Fitting a nanobody to nucleoside 2-deoxyribosyltransferase

This site asks a binder to cover exposed leucines on a helix that also carries charged side chains, while satisfying a neighbouring loop of aromatic rings and polar backbone groups. The target is a nucleoside 2-deoxyribosyltransferase from Verrucomicrobiota, and the binder is a nanobody (VHH). Every structure and effect described here comes from modelling, and none has been checked at the bench.

Target sequence: MKYYIASKLENHAAHNRLRDSLTAIGHTITYDWTHHGAVYRHGLERIREVAKLETLGVLNADVVIVLWPGGRGTHTELGMALGAGKPVIFISDDERHHQATTETCAFYHHPLVTRGRTVAEVPALLDRLNTTDHESPRHGGDSN

Starting nanobody: EVQLVESGGGLVQAGGSLRLSCVASGIIVSKYLMAWYRQPPGNERDWVATIAGSRTLYADSVKGRFTVSRDNAKNTLYLQMNSLEPEDTATYYCWDNPRNIWGQGTLVTVSS

Predicted structure:
Amino acid sequence: MKYYIASKLENHAAHNRLRDSLTAIGHTITYDWTHHGAVYRHGLERIREVAKLETLGVLNADVVIVLWPGGRGTHTELGMALGAGKPVIFISDDERHHQATTETCAFYHHPLVTRGRTVAEVPALLDRLNTTDHESPRHGGDSN
Amino acid sequence: EVQLVESGGGLVQAGGSLRLSCVASGIIVSKYLMAWYRQPPGNERDWVATIAGSRTLYADSVKGRFTVSRDNAKNTLYLQMNSLEPEDTATYYCWDNPRNIWGQGTLVTVSS
Repeated sequence: MKYYIASKLENHAAHNRLRDSLTAIGHTITYDWTHHGAVYRHGLERIREVAKLETLGVLNADVVIVLWPGGRGTHTELGMALGAGKPVIFISDDERHHQATTETCAFYHHPLVTRGRTVAEVPALLDRLNTTDHESPRHGGDSN
Repeated sequence: EVQLVESGGGLVQAGGSLRLSCVASGIIVSKYLMAWYRQPPGNERDWVATIAGSRTLYADSVKGRFTVSRDNAKNTLYLQMNSLEPEDTATYYCWDNPRNIWGQGTLVTVSS
């Protein structure tokens, strides 16, 4: 599967561990934002470039994986994925995100979202999505 | 094992055209987000164009003049550069995002 990982910049270690494990079993990342470093130091032109590339990364993915903690950009990417009709895997070890608490968000409970608690769950969750998705026609996104 | 090799750079008069090639080995170019960047002499590397699947994106400074494409049978990424200007003078690099692999670069010099 082609995947995109949405998370905070500061969560790059968890991103990289997940990327390395998924690469080892034959999945392909669509865009790895950890390669561009801290963007705000390089002005608005670089920020616009990163926005274009990360948007394309989301739109070219078969599945978007949200790793908590996330910020404004992570939630924007979650919204893009849902709006494009893409399955999402949401990983958080904070039980308040999985329950009806003030810390959850309605979009964590969207029908396209599968919630998990640990990065270790992601390969099995991807397998279930890949098996289910084989017979369905695509409903409006580009894919390659 | 992954390698990207650019070619097609050279000296060209303003208003002219060049086509750059990036031959990939160890990866399949159709599976990955690939990009062209350029580094003008004495300056930072600037984004030029991106291709992923059927989607393409361009920097405002090259939109309408440059076209990124690929030939999956040859495992090759292309940059067609038209209406070249002296400001396009740079070393051009192709980039494989997932593995953070850059080519060696190919120099484009646009004379006035």

Residues are numbered sequentially along each chain, not by an antibody scheme. At the start, the nanobody's CDR2 and framework Trp47 lie against the target helix bearing Lys52, Leu53, Leu56 and Leu59. Its CDR1 and CDR3 meet the target loop from Thr28 to Asp32 and the nearby His35. Changes are always in the nanobody, and each candidate is compared with the baseline, meaning the best design so far.

The first candidate changes Ser54 to Asn in CDR2, and predicted binding stays about the same. Neither side chain makes a lasting contact with the target, so the amide appears to have nothing to gain or disturb. Ser54 stays.

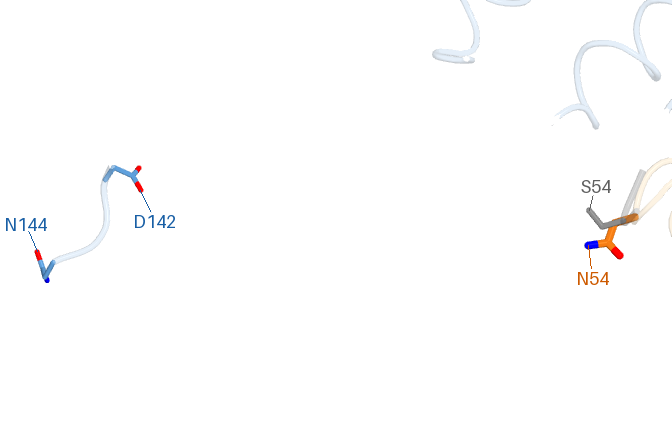
Ser54 to Asn with target Asp142 and Asn144, in the colours used for all close-ups: old side chain gray, new one orange, target residues blue. Dashes in these pictures mark polar contacts in a single prediction; some don't hold up in repeat predictions, and the text doesn't count them.

Combining Thr50 to Met in CDR2 with Asn100 to Ser in CDR3 makes predicted binding much weaker. In the baseline, Thr50 rests on target Leu53 and Asn100 on target His35. The candidate cannot be placed reliably on the target, so its contacts are unknown. The longer Met might crowd the helix, or the shorter Ser might fall short of the histidine, but the effects cannot be separated.

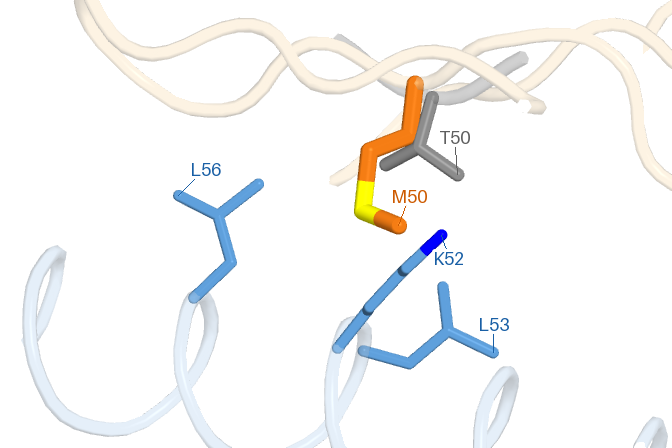
Thr50 to Met with target Lys52, Leu53 and Leu56.

Pro98 to Val, in CDR3, is predicted to be tolerated, with no real gain. Val keeps the proline's nonpolar contact with target Ile29. The backbone hydrogen bond from this position to target His35 disappears, as does the one from nanobody Arg55 to the backbone of target Leu59. The contacts do not explain why those losses cost so little. The baseline keeps Pro98.

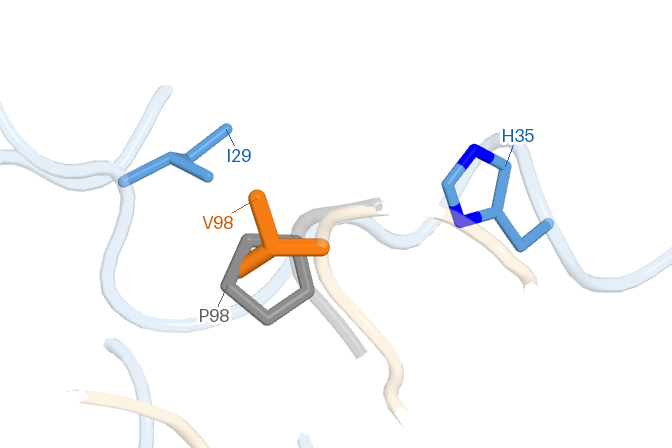
Pro98 to Val with target Ile29 and His35.

With Tyr58 to Phe in CDR2 and Asn97 to Gly in CDR3, predicted affinity falls sharply. Tyr58 only grazes target Lys52. Asn97, by contrast, lies against target Tyr31 and Asp32, hydrogen bonds to the Asp32 backbone and uses its own backbone to bond to target His35. No dependable pose emerges for the candidate. Removing such a well-connected side chain is the likelier cause, though the pairing leaves that unproven.

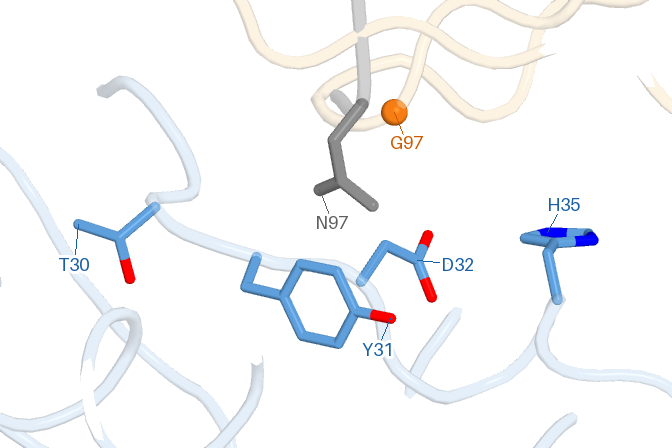
Asn97 to Gly with target Thr30, Tyr31, Asp32 and His35.

Changing Leu57 to Tyr in CDR2 is predicted to weaken binding. The leucine sits against target Lys52 and Leu56, and with tyrosine the placement of the nanobody becomes uncertain. A reasonable inference is that a large, rigid ring needs more room than the helix leaves here.

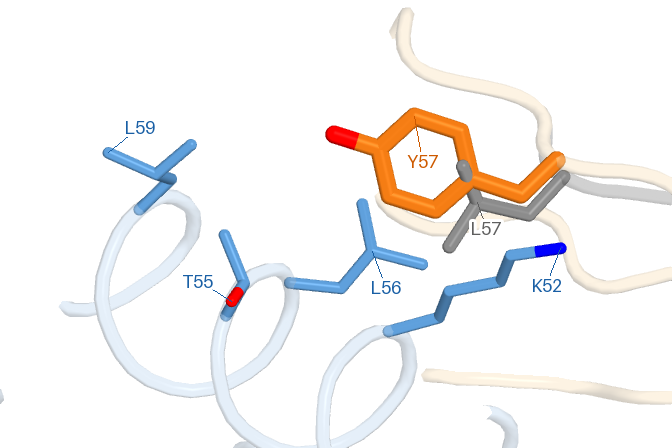
Leu57 to Tyr with target Lys52, Thr55, Leu56 and Leu59.

The candidate carrying Arg55 to Tyr in CDR2 and Asn100 to Tyr in CDR3 underperforms badly in silico. Arg55 lies along target Leu56 and Leu59 and hydrogen bonds to the Leu59 backbone, a job suited to a flexible chain with a polar tip. Asn100 contacts target His35. Rings could fit poorly at either place, and without a settled pose neither change can be singled out.

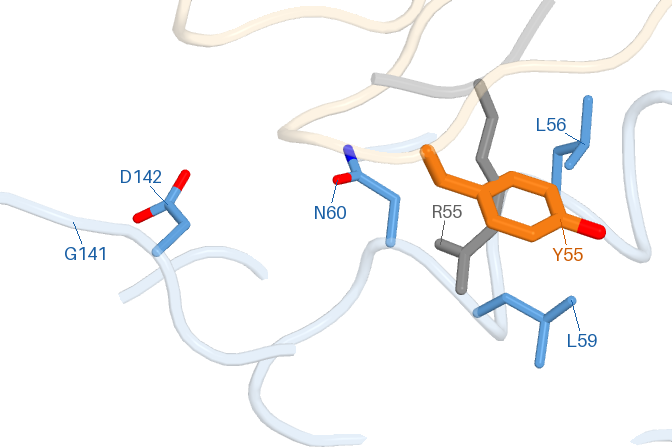
Arg55 to Tyr with target Leu56, Leu59, Asn60, Gly141 and Asp142.

Predicted affinity falls when Pro98 changes to Arg. The proline offers a compact surface to target Ile29 and a backbone hydrogen bond to target His35, while the arginine version has no clear binding geometry. Since Val is tolerated, losing the ring is probably not the trouble. A long, charged side chain beside an isoleucine is a better suspect.

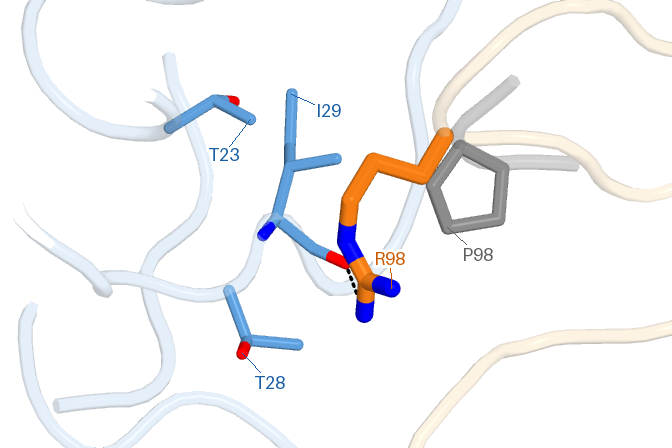
Pro98 to Arg with target Thr23, Thr28 and Ile29.

Lys31 to Asn, in CDR1, leaves predicted affinity essentially level. The lysine just brushes target Lys2 and Thr28, and the asparagine brushes only Lys2. Removing the positive charge from this edge of the interface seems to achieve little by itself, and Lys31 remains in the baseline.

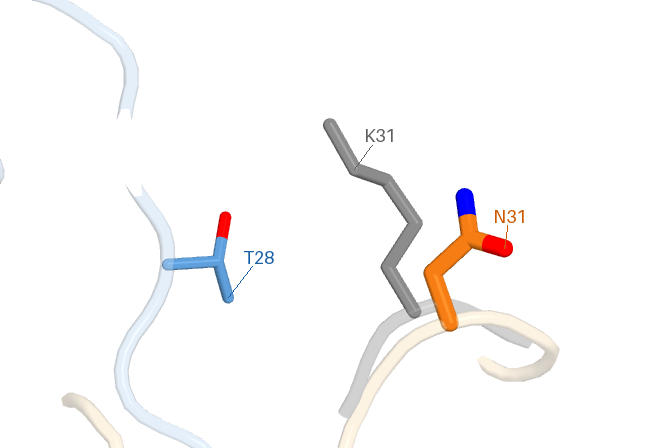
Lys31 to Asn with target Thr28.

Ser54 to His makes no appreciable difference to predicted binding. Like Ser and Asn, histidine finds no stable partner on the target, which suggests that this CDR2 position lies outside the working interface. The change is not kept.

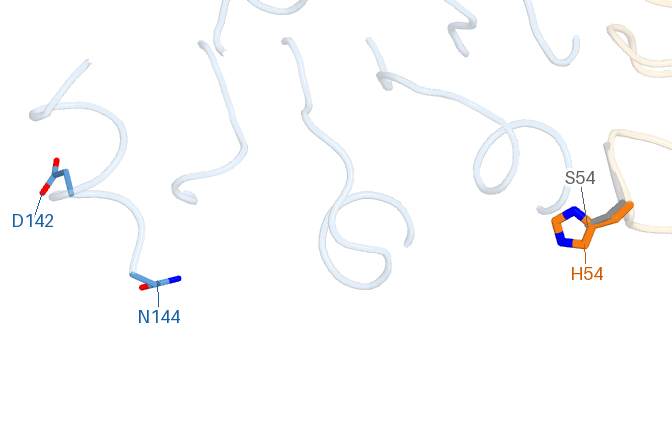
Ser54 to His with target Asp142 and Asn144.

Gly53 to Leu together with Leu57 to Arg, both in CDR2, is predicted to be severely damaging. Gly53 makes only glancing contact with target Asn60, and Leu57 covers target Lys52 and Leu56. The model gives no trustworthy arrangement for this candidate. Both changes add bulk, arginine would bring a positive charge near the target's lysine, and losing glycine may strain the turn. Any of these could contribute.

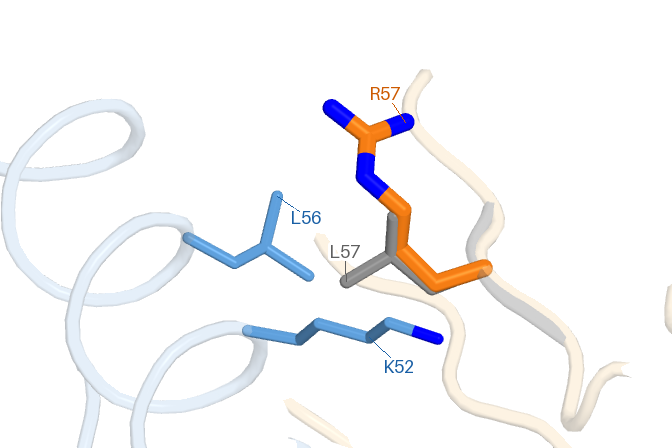
Leu57 to Arg with target Lys52 and Leu56, the variant laid onto the earlier design's pose.

For Thr50 to Leu on its own, predicted binding is weaker. Threonine contacts target Leu53, so a more hydrophobic residue might seem a natural match, yet the complex no longer takes a well-defined shape. The likely lesson is that a short, branched side chain fits this gap and a longer one does not.

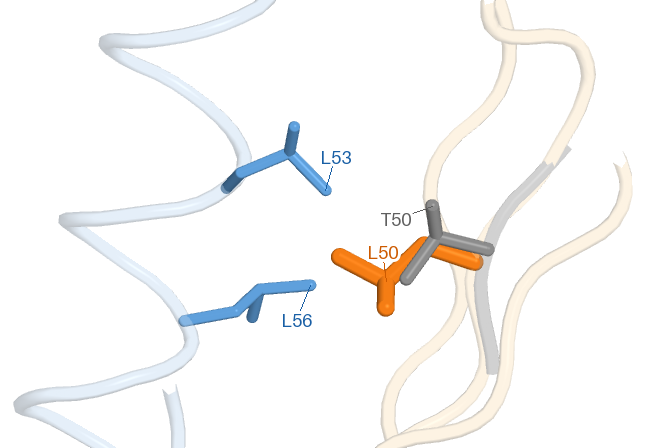
Thr50 to Leu with target Leu53 and Leu56.

Asn100 to His is predicted to weaken binding greatly. The small amide rests against target His35, and with an imidazole in its place the docking is unresolved. The ring may be too large or may present the wrong polar groups. This shows that position 100 is sensitive, though not that it explains the earlier paired results.

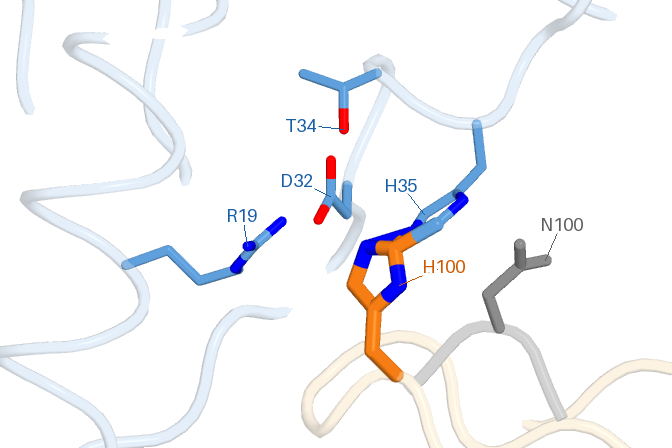
Asn100 to His with target Arg19, Asp32, Thr34 and His35.

Predicted affinity drops steeply with Asn97 to Thr. Asparagine fits against target Tyr31 and Asp32 and hydrogen bonds to the Asp32 backbone and to target His35, whereas the threonine version finds no convincing pose. Threonine is polar too, but it is shorter and branches close to the backbone. The position seems to need the reach and geometry of the amide, which also fits the result for the pair containing Gly.

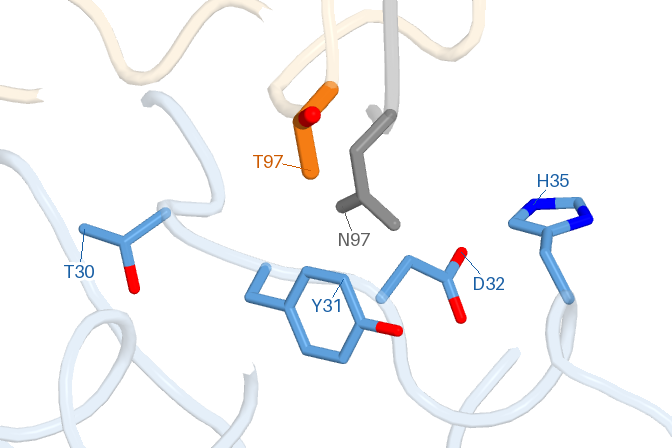
Asn97 to Thr with target Thr30, Tyr31, Asp32 and His35.

Changing Leu57 to Ala is predicted to strengthen binding. Alanine keeps the contact with target Leu56 and gives up the one with target Lys52. Around it, nanobody Thr50 now reaches Leu56, nanobody Ala52 loses touch with that leucine, and the backbone of nanobody Tyr58 gains a hydrogen bond to Lys52. The smaller side chain apparently lets CDR2 settle better on the helix, consistent with the poor showing of the Tyr and Arg candidates. Ala57 enters the baseline.

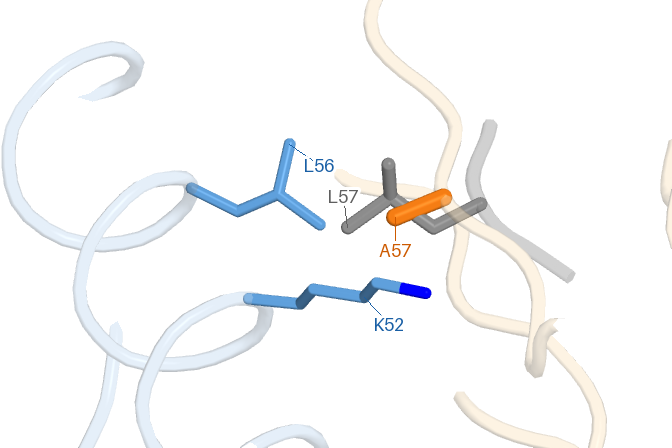
Leu57 to Ala with target Lys52 and Leu56.

Ser30 to Asp plus Lys31 to Glu, both in CDR1, outperforms the baseline in silico. Position 30 has no persistent target contact before or after. At position 31, a lysine that skims target Thr28 gives way to a glutamate that forms a salt bridge with target Lys2. That charge pairing is a plausible source of the gain, and it would explain why neutral Asn does little, but Asp30 may also contribute. Both changes are carried forward.

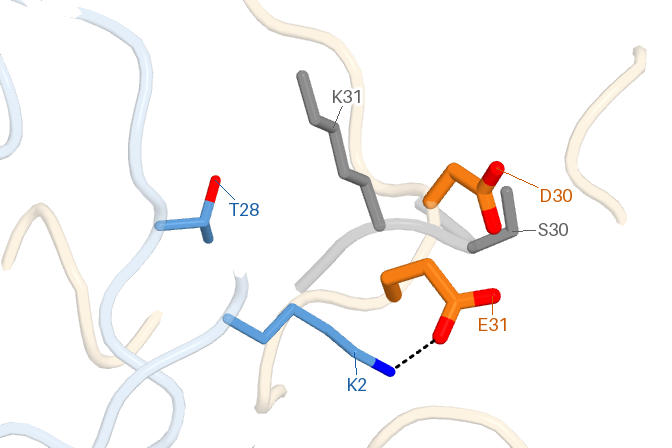
Lys31 to Glu and Ser30 to Asp with target Lys2 and Thr28.

With Pro98 changed to Gly, predicted affinity rises. In this baseline the proline presses on target Ile29. Glycine only lightly touches Ile29 and target His35, but nanobody Tyr32 in CDR1 now lies against Ile29. Removing the side chain may make room for the tyrosine or relax CDR3. Room would fit the other results here, with Val neutral and the larger Arg unfavourable. Gly98 joins the baseline.

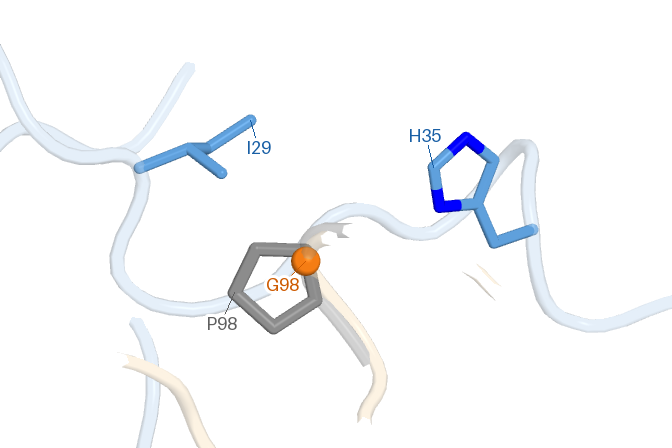
Pro98 to Gly with target Ile29 and His35.

Trp95 to Asp, in CDR3, is predicted to be highly damaging. The tryptophan, which contacts target Tyr31 in the starting design, lies against target His35 in the current baseline. With aspartate there is no reliable model of the complex. A small carboxylate presumably cannot replace the broad indole surface, and burying its charge would be costly.

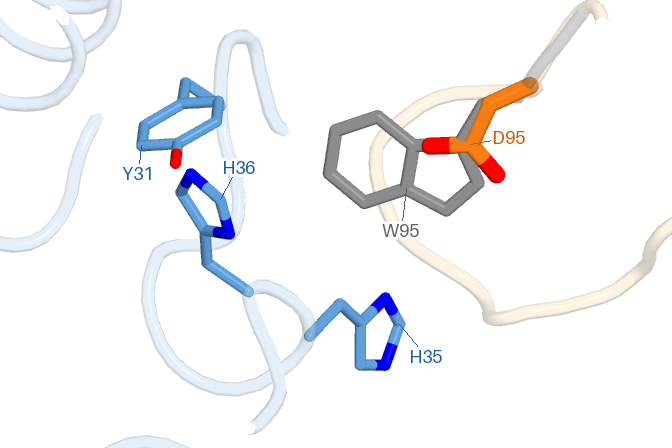
Trp95 to Asp with target Tyr31, His35 and His36, the variant laid onto the earlier design's pose.

Pairing Thr50 to Asn with Arg55 to Trp in CDR2 gives far weaker predicted binding. By now Thr50 contacts target Leu53 and Leu56, while Arg55 runs along target Leu56, Leu59 and Asn60, hydrogen bonding to Asn60 and the Leu59 backbone. The candidate's position on the target is left in doubt. Asn would put a more polar group against leucines, and Trp lacks arginine's flexible reach, but their shares of the loss are unknown.

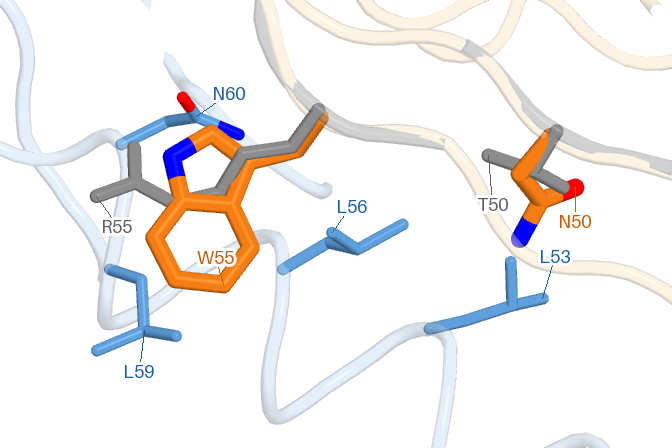
Arg55 to Trp and Thr50 to Asn with target Leu53, Leu56, Leu59 and Asn60, the variant laid onto the earlier design's pose.

The best design overall carries Ser30 to Asp, Lys31 to Glu, Leu57 to Ala and Pro98 to Gly. Its predicted binding is much stronger than that of the starting nanobody, although the modelled interface is only moderately certain.

Final nanobody: EVQLVESGGGLVQAGGSLRLSCVASGIIVDEYLMAWYRQPPGNERDWVATIAGSRTAYADSVKGRFTVSRDNAKNTLYLQMNSLEPEDTATYYCWDNGRNIWGQGTLVTVSS

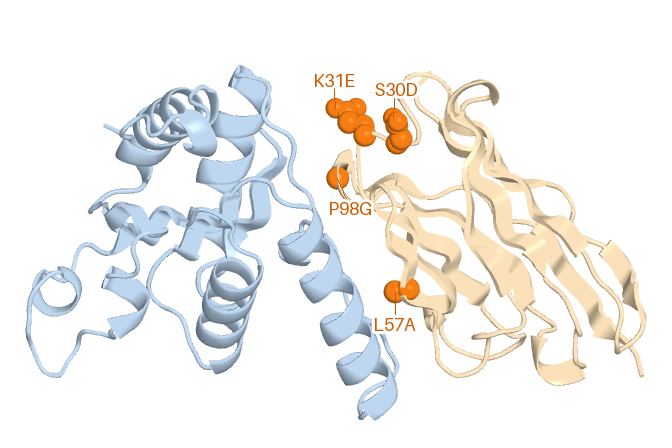
The whole final complex, with the target pale blue, the nanobody pale orange and the side chains that differ from the start as orange spheres.

Against the target's helix, the predictions favor compact side chains at nanobody positions 50 and 57, with Thr on target Leu53 and Leu56 and Ala on Leu56. Arg55 supplies length and hydrogen bonds at target Leu59 and Asn60, though it is only ever replaced alongside another change. Framework residues, none of them varied, complete this side in the final model. Trp47 lies on target Glu49, Lys52 and Leu53, Tyr37 hydrogen bonds to target His36 and Glu49, and Glu44 meets target Tyr40 and Arg41. Nanobody Asp60 forms a salt bridge with target Lys52, and nanobody Asp46 forms one with target Arg41 despite sitting near the like charge of target Glu45.

On the loop side, the predictions favor the amide of Asn97 at target Tyr31 and Asp32, with Trp95 and Asn100 against target His35. They also favor Gly98, which accompanies the contact of nanobody Tyr32 with target Ile29, while nanobody Leu33 covers target Tyr31. The acidic pair at nanobody positions 30 and 31 is favored too, although the salt bridge to target Lys2 is not among the final model's main contacts. Position 54 appears indifferent to the residues tried. The things to avoid, by these predictions, are extra bulk at positions 50, 57 and 100, a long charged side chain at 98, and giving up the amide at 97 or the aromatic surface at 95.